# A minibinder for a Planctomycetota response regulatory domain

Our target is a response regulatory domain-containing protein from Planctomycetota.

Target sequence: MSNTPSESPGKVVFLSGDLMFASRVESAAKRSGLTFQLTGALPDASDASWVIVDLSMFSHLVDELPEHCQQNCPQATIIAYGAHVKTEQLRQARAAGIEHVLTKGQFDQQLPTLF

Starting design: QETYLERLIRLFNEVFGGLGPEQSYEILRHQYREYREPFRGGLLTPEEAEFFRFFRRQYREMEAERAQ

Predicted complex (target, then binder):
């Protein structure tokens, strides 16, 4: 199998409206050489290597997200996070097949070394 | 070099530039509710507080439009 070097360094696609926190996620991505996109829509970037959804604002996209990413950015790791008290949102994300479902605190704790 | 406030305004435009008015309003309302108590309690840095005042203005403008 031929592995052509990527002309794109990979991208973190972040689905959130929490702009202060998004600034920190952007900094973490860029420290690791990744580009960053903040959006409220299902990702269409084929070079996405991380797709992260903030369940507090975008839980309504969760059921579609895994199949969408399989079709459009199949290399992407999908992470969903939400408030620890919003157990139904966390359960919904797991039931949709999202492999990495975290509380916001857990995601924040992992962020410095995540990428 | 981009300042912290410039970065936050850029990120605001990046996410909200692709949203319809109803989604924009819901997200602004959520962010206002998330940060209003830290703002009132003095827990935000000066730059964060300045950004909070910026998005509060955006939220209130949309709220006023919807009241019509």
């Amino acid at each position: 199998m031929s592995n052509t070097p990527s002309e794109s360094p990979g991208k973190v696609v972040f689905l959130s409206g929490d702009l202060m926190f998004a600034s920190r996620v952007e900094s973490a991505a860029k420290r690791s050489g990744l580009t960053f996109q903040l959006t409220g829509a299902l990702p269409d970037a084929s070079d996405a290597s991380w797709v992260i959804v903030d369940l507090s604002m975008f839980s309504h996209l969760v059921d579609e997200l895994p199949e969408h990413c399989q079709q459009n950015c199949p290399q992407a790791t999908i992470i969903a996070y939400g408030a620890h008290v919003k157990t139904e949102q966390l359960r919904q994300a797991r039931a949709a097949g999202i492999e990495h479902v975290l509380t916001k605190g857990q995601f924040d704790q992992q962020l410095p070394t995540l990428f | 070099q981009e300042t912290y406030l410039e970065r936050l305004i850029r990120l605001f435009n990046e996410v909200f530039g692709g949203l319809g008015p109803e989604q924009s309003y819901e997200i602004l309302r959520h962010q206002y509710r998330e940060y209003r108590e830290p703002f009132r309690g003095g827990l935000l840095t000066p730059e964060e507080a300045e950004f909070f005042r910026f998005f509060r203005r955006q939220y209130r403008e949309m709220e006023a439009e919807r009241a019509q």

Every structure and every change in binding here is a computer prediction, with nothing measured.

## Around the target's Leu19 and Met20

We begin with two swaps in the binder: valine in place of Phe12, which rests on the target's Leu19, and lysine in place of Glu48, which lies against its Met20. The pair ranks far worse than the start, which remains our working design. No reliable bound pose emerges, so we can neither read new contacts nor blame one swap.

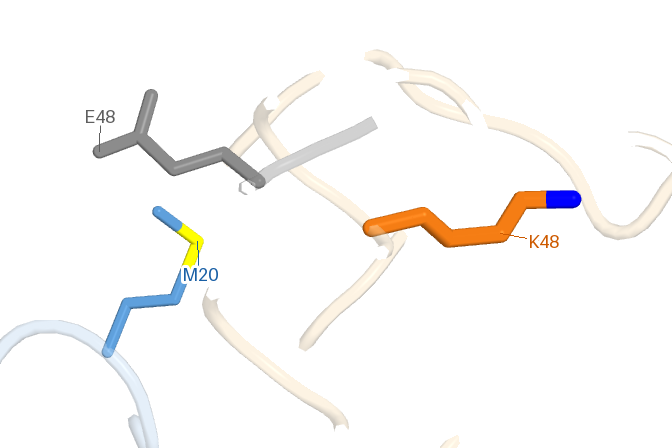
Lysine in place of Glu48 near the target's Met20, with the old side chain gray, the new one orange and target residues blue. The close-ups each come from a single predicted structure, whose polar contacts are dashed; the description keeps to bonds found in a majority of the models.

Next comes valine in place of Phe51, a third-helix ring that touches the target's Leu19 and Met20. The ranking hardly moves, and we keep phenylalanine. Valine reaches only Met20, which suggests that a smaller nonpolar side chain can serve here.

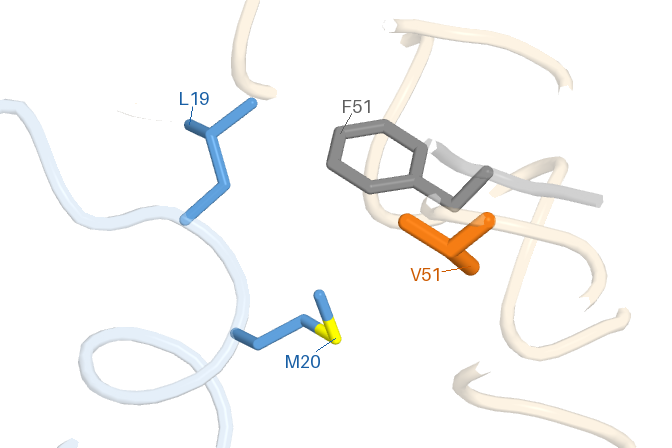
Valine in place of Phe51, beside the target's Leu19 and Met20.

Now take leucine in place of Gln31, which sits against the target's Gly17 and Asp18, with tyrosine in place of Phe55, which grazes its Met20. Together they are predicted to destabilize the complex greatly. Leucine adds contact with the target's Met57 and tyrosine settles on Met20, while the binder's Leu8 loses Met20. A greasy group may sit poorly beside charged Asp18, but either swap could be responsible.

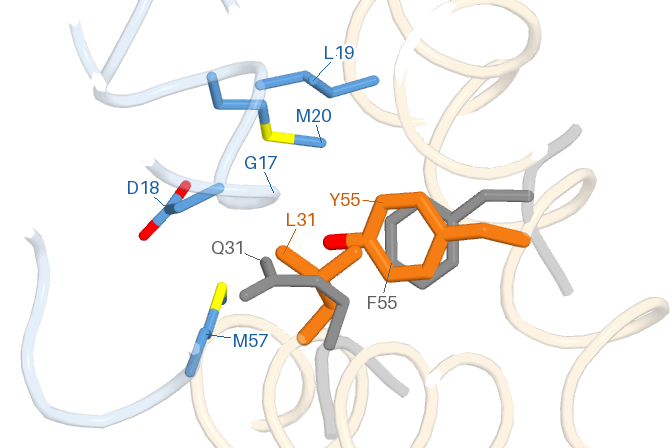
Leucine in place of Gln31 and tyrosine in place of Phe55, with the target's Gly17, Asp18, Leu19, Met20 and Met57.

What about isoleucine in place of Leu8, which leans from the first helix onto the target's Leu19 and Met20? This ranks far worse. Isoleucine holds no lasting contact with the target. It has the same atoms as leucine but branches nearer the backbone, so shape probably matters here as well as greasiness.

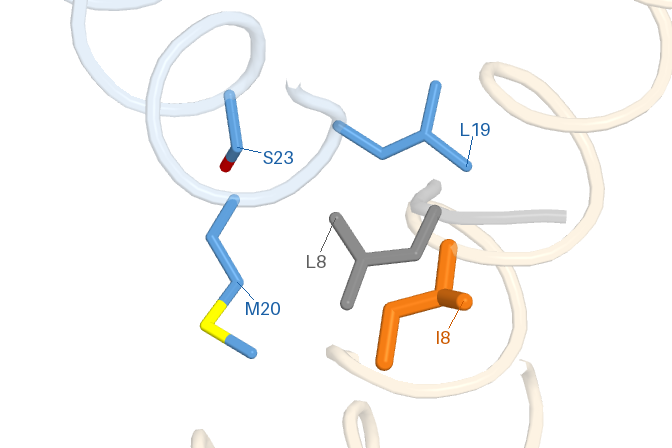
Isoleucine in place of Leu8, near the target's Leu19, Met20 and Ser23.

We return to the third helix for tyrosine in place of Glu48, the neighbor of the target's Met20, this time alone. The prediction is a much less stable complex. Yet tyrosine still touches Met20 and adds a hydrogen bond to the target's Ser23, so its contacts do not explain the loss.

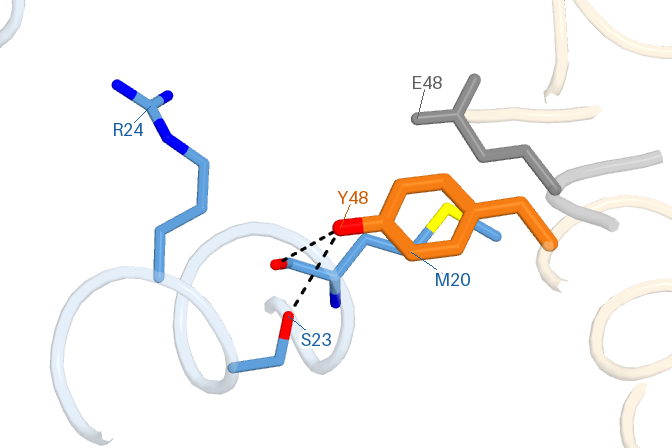
Tyrosine in place of Glu48, with the target's Met20, Ser23 and Arg24.

## Along the binder's second helix

Here we have glutamate in place of Gln23, which brushes the target's His60, and asparagine in place of Gln31, which lies on its Gly17 and Asp18. The design ranks worse, and we set it aside. Glutamate makes no stable contact, while asparagine hydrogen-bonds to the target's backbone at Gly17 and Leu19. Whatever those bonds offer, it apparently falls short of the pair's cost.

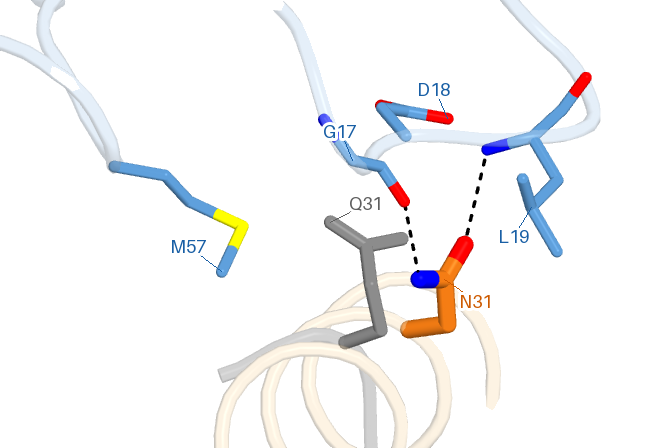
Asparagine in place of Gln31, among the target's Gly17, Asp18, Leu19 and Met57.

Consider alanine in place of Gly41, a second-helix residue with no regular hold on the target. This ranks better and becomes the working design. Alanine stays off the target too, and the binder's Leu19 and His30 even lose contacts. Since alanine favors helices more than glycine does, the gain may come from a steadier binder fold.

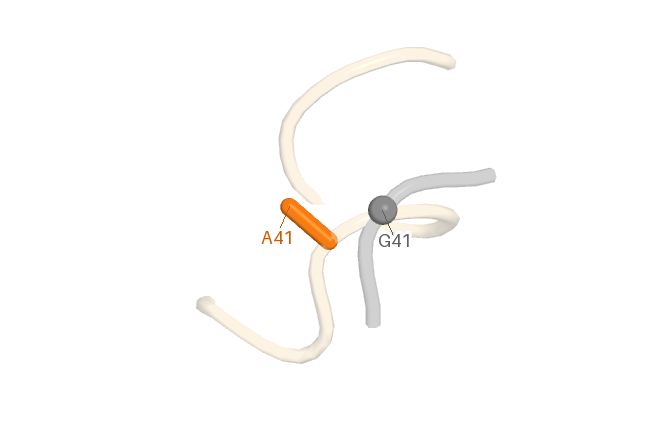
Alanine in place of Gly41, with no target residue near enough to draw.

On that background we try threonine in place of Gln23, which now skims the target's Phe58 and His60. The swap is predicted to destabilize the complex severely. Threonine keeps up neither contact. It is likely too short, and branching next to the backbone is also awkward in a helix.

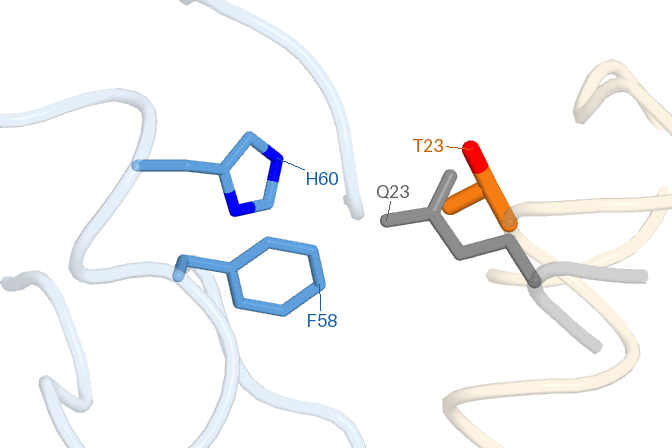
Threonine in place of Gln23, near the target's Phe58 and His60.

## Where the first helix meets the target's Leu38

The next trial puts isoleucine in place of Glu14, which hydrogen-bonds to the backbone of the target's Leu38. It ranks far below the working design. Isoleucine only brushes Leu38, and the binder's Arg7 and Arg10 lose polar links to the target's Ser27 and Glu26, respectively. A hydrocarbon side chain cannot make the backbone bond, and losing it may unsettle the helix.

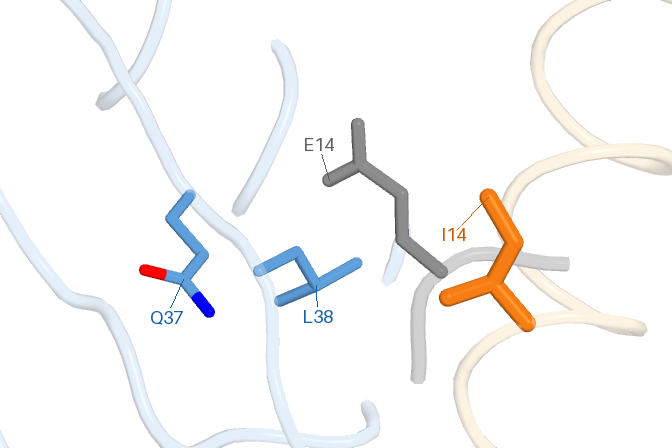
Isoleucine in place of Glu14, beside the target's Gln37 and Leu38.

Now we pair alanine in place of Leu11, which nestles among the target's Ala22, Ser23, Phe36 and Leu38, with tryptophan in place of Phe55, which rests on its Met20. The result ranks far worse. Alanine just grazes the target's Leu19 and Leu38, tryptophan lies on that same Leu19, and the binder's Arg7 and Arg10 lose polar contacts. Emptying the leucine's niche is a plausible cause, though tryptophan may share the blame.

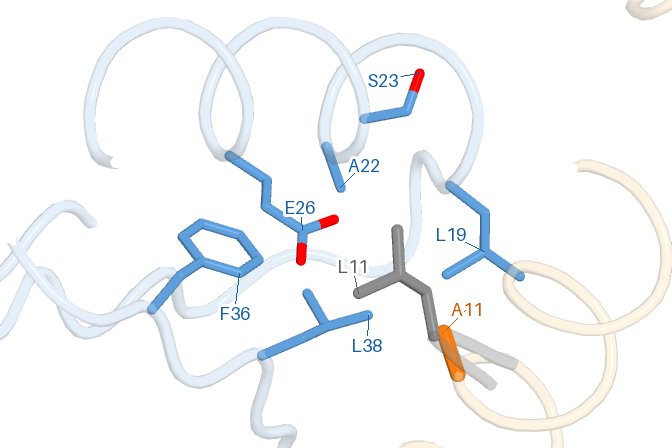
Alanine in place of Leu11, facing the target's Leu19, Ala22, Ser23, Glu26, Phe36 and Leu38.

## At the margins of the interface

We turn to arginine in place of the binder's Glu26, in the second helix, and alanine in place of Met62, in the third. Neither old residue consistently touches the target. The pair is predicted to stabilize the complex, so both swaps join the working design. The new residues also stay clear of the target, leaving the gain unexplained by contacts and impossible to credit to either one.

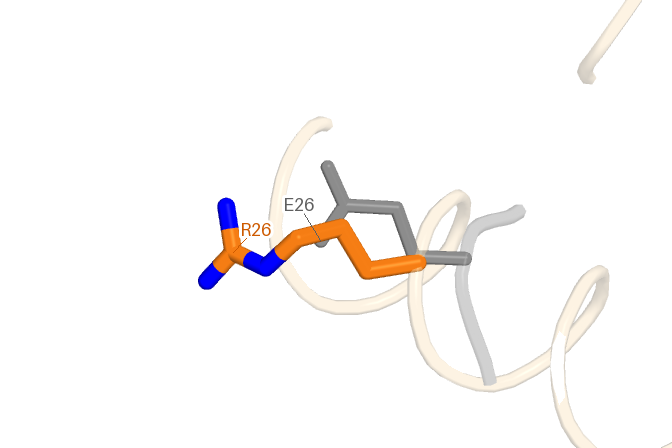
Arginine in place of the binder's Glu26, with no target residue close enough to show.

Then comes phenylalanine in place of Leu44, a loop residue with no settled target contact. This ranks better, and we carry it forward. The ring reaches the target's Met20, and the binder's Tyr35 gains a hydrogen bond to the backbone of the target's Leu19. Aromatic rings pair well with methionine, so the added cover on Met20 probably helps.

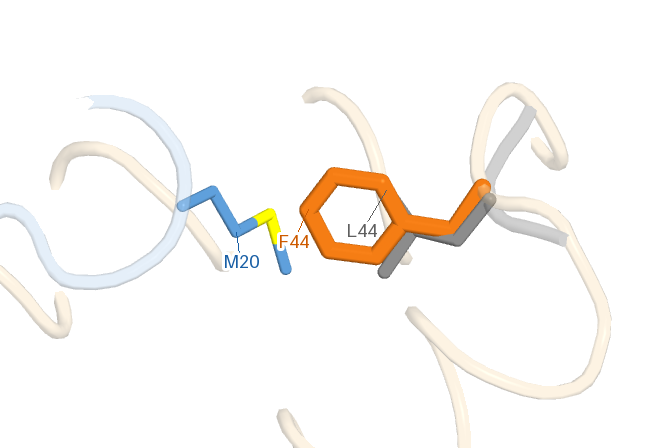
Phenylalanine in place of Leu44, next to the target's Met20.

In this working design, the binder's Gln23 hydrogen-bonds to the target's His60, and we try valine in place of Gln23. A large destabilization is predicted. Valine falls out of contact, and the binder's Arg7 loses its bonds to the target's Ser23 and Ser27. As with threonine, a short, branched side chain seems a poor substitute for glutamine's reach and amide.

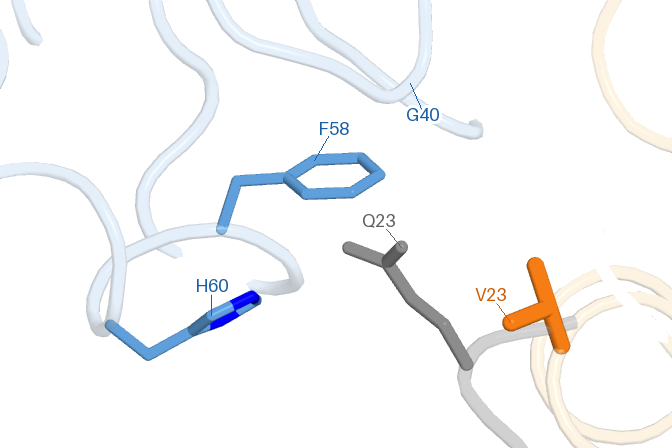
Valine in place of Gln23, near the target's Gly40, Phe58 and His60.

## Across the first and third helices

Let us look at asparagine in place of Phe51, whose ring now rests on the target's Leu19. The design ranks far worse. Asparagine touches both Leu19 and Met20, but the binder's Leu8 loses them, and its Leu11 leaves the target's Ala22. Valine was tolerated on an earlier background, so the trouble is probably a polar amide on a greasy patch, more than lost bulk.

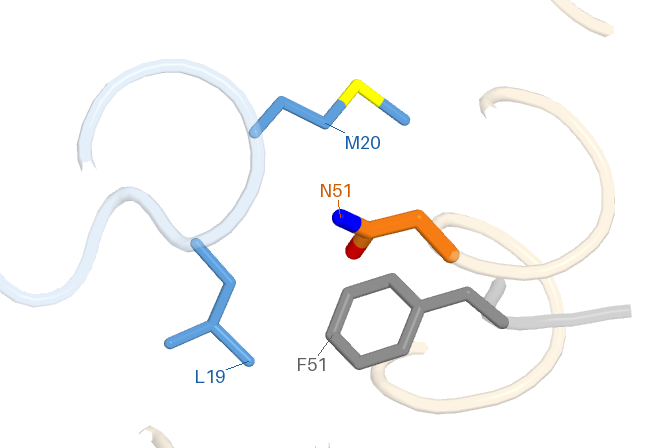
Asparagine in place of Phe51, beside the target's Leu19 and Met20.

Near the binder's N-terminus, we put phenylalanine in place of Tyr4, which lightly touches the target's Met20 and Ser23. Predicted stability is about the same, and tyrosine stays. Phenylalanine makes no persistent contact, so the hydroxyl and those glancing contacts appear to add little.

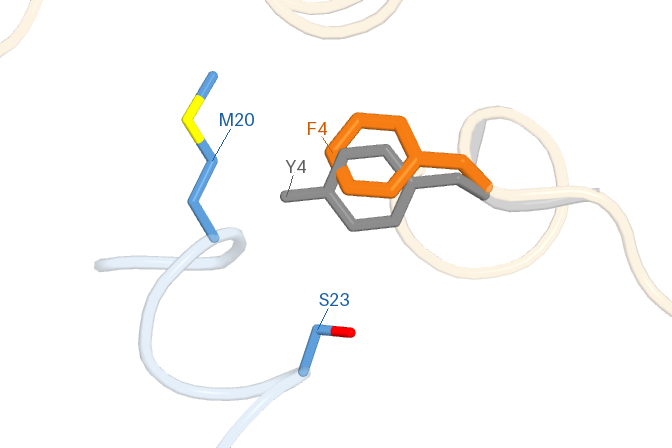
Phenylalanine in place of Tyr4, near the target's Met20 and Ser23.

Further along that helix, take tyrosine in place of Glu14, the hydrogen-bond partner of the target's Leu38 backbone. This ranks much worse. Tyrosine merely skims Leu38, and the binder's Val15 loses the target's Thr39. Tyrosine and isoleucine both give up the backbone bond, which points to that bond as the reason glutamate suits this spot.

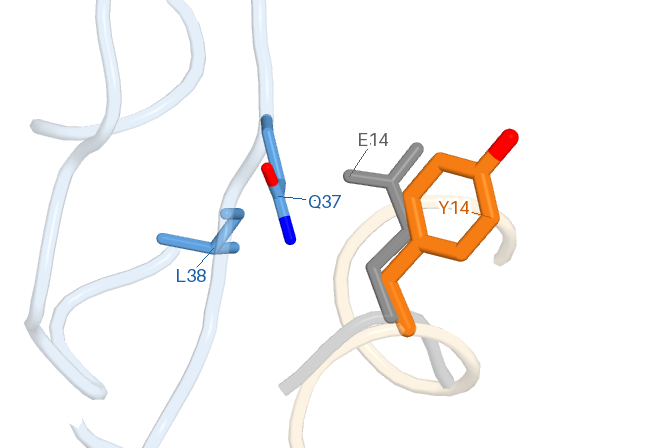
Tyrosine in place of Glu14, beside the target's Gln37 and Leu38.

## What this target wants

The best design overall carries Arg26, Ala41, Phe44 and Ala62. It ranks far better than the start, and its interface is predicted with confidence.

Final design: QETYLERLIRLFNEVFGGLGPEQSYRILRHQYREYREPFRAGLFTPEEAEFFRFFRRQYREAEAERAQ

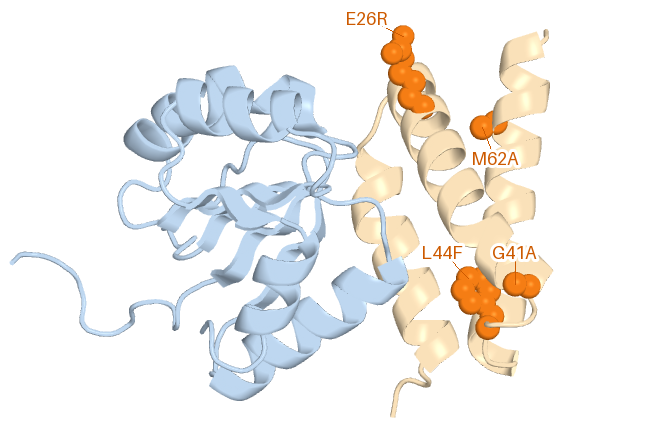
The whole final complex, with the target pale blue, the binder pale orange and the side chains that differ from the start as orange spheres.

The predictions favor nonpolar cover for the target's Leu19 and Met20. On the binder, that means leucine at position 8, phenylalanine at 44 and a hydrophobic side chain at 51. The binder's Phe12 and Phe55 also lie on that patch, and its Leu11 fills the niche by the target's Phe36 and Leu38, though none of these was changed alone.

Around that core, they favor polar side chains with reach: the binder's Glu14 for the target's Leu38 backbone, and its Gln23 for the target's His60. The modelled interface also uses the binder's Arg7 and Arg10 against the target's Glu26, and its Gln31 and Tyr35 beside the target's Asp18. Away from the target, alanine is preferred to glycine at binder position 41.

The predictions argue against isoleucine at binder position 8, isoleucine or tyrosine at 14, short branched residues at 23, tyrosine at 48 and asparagine at 51. They also caution against judging a swap by its new contacts alone, since a design can gain a hydrogen bond and still rank far worse.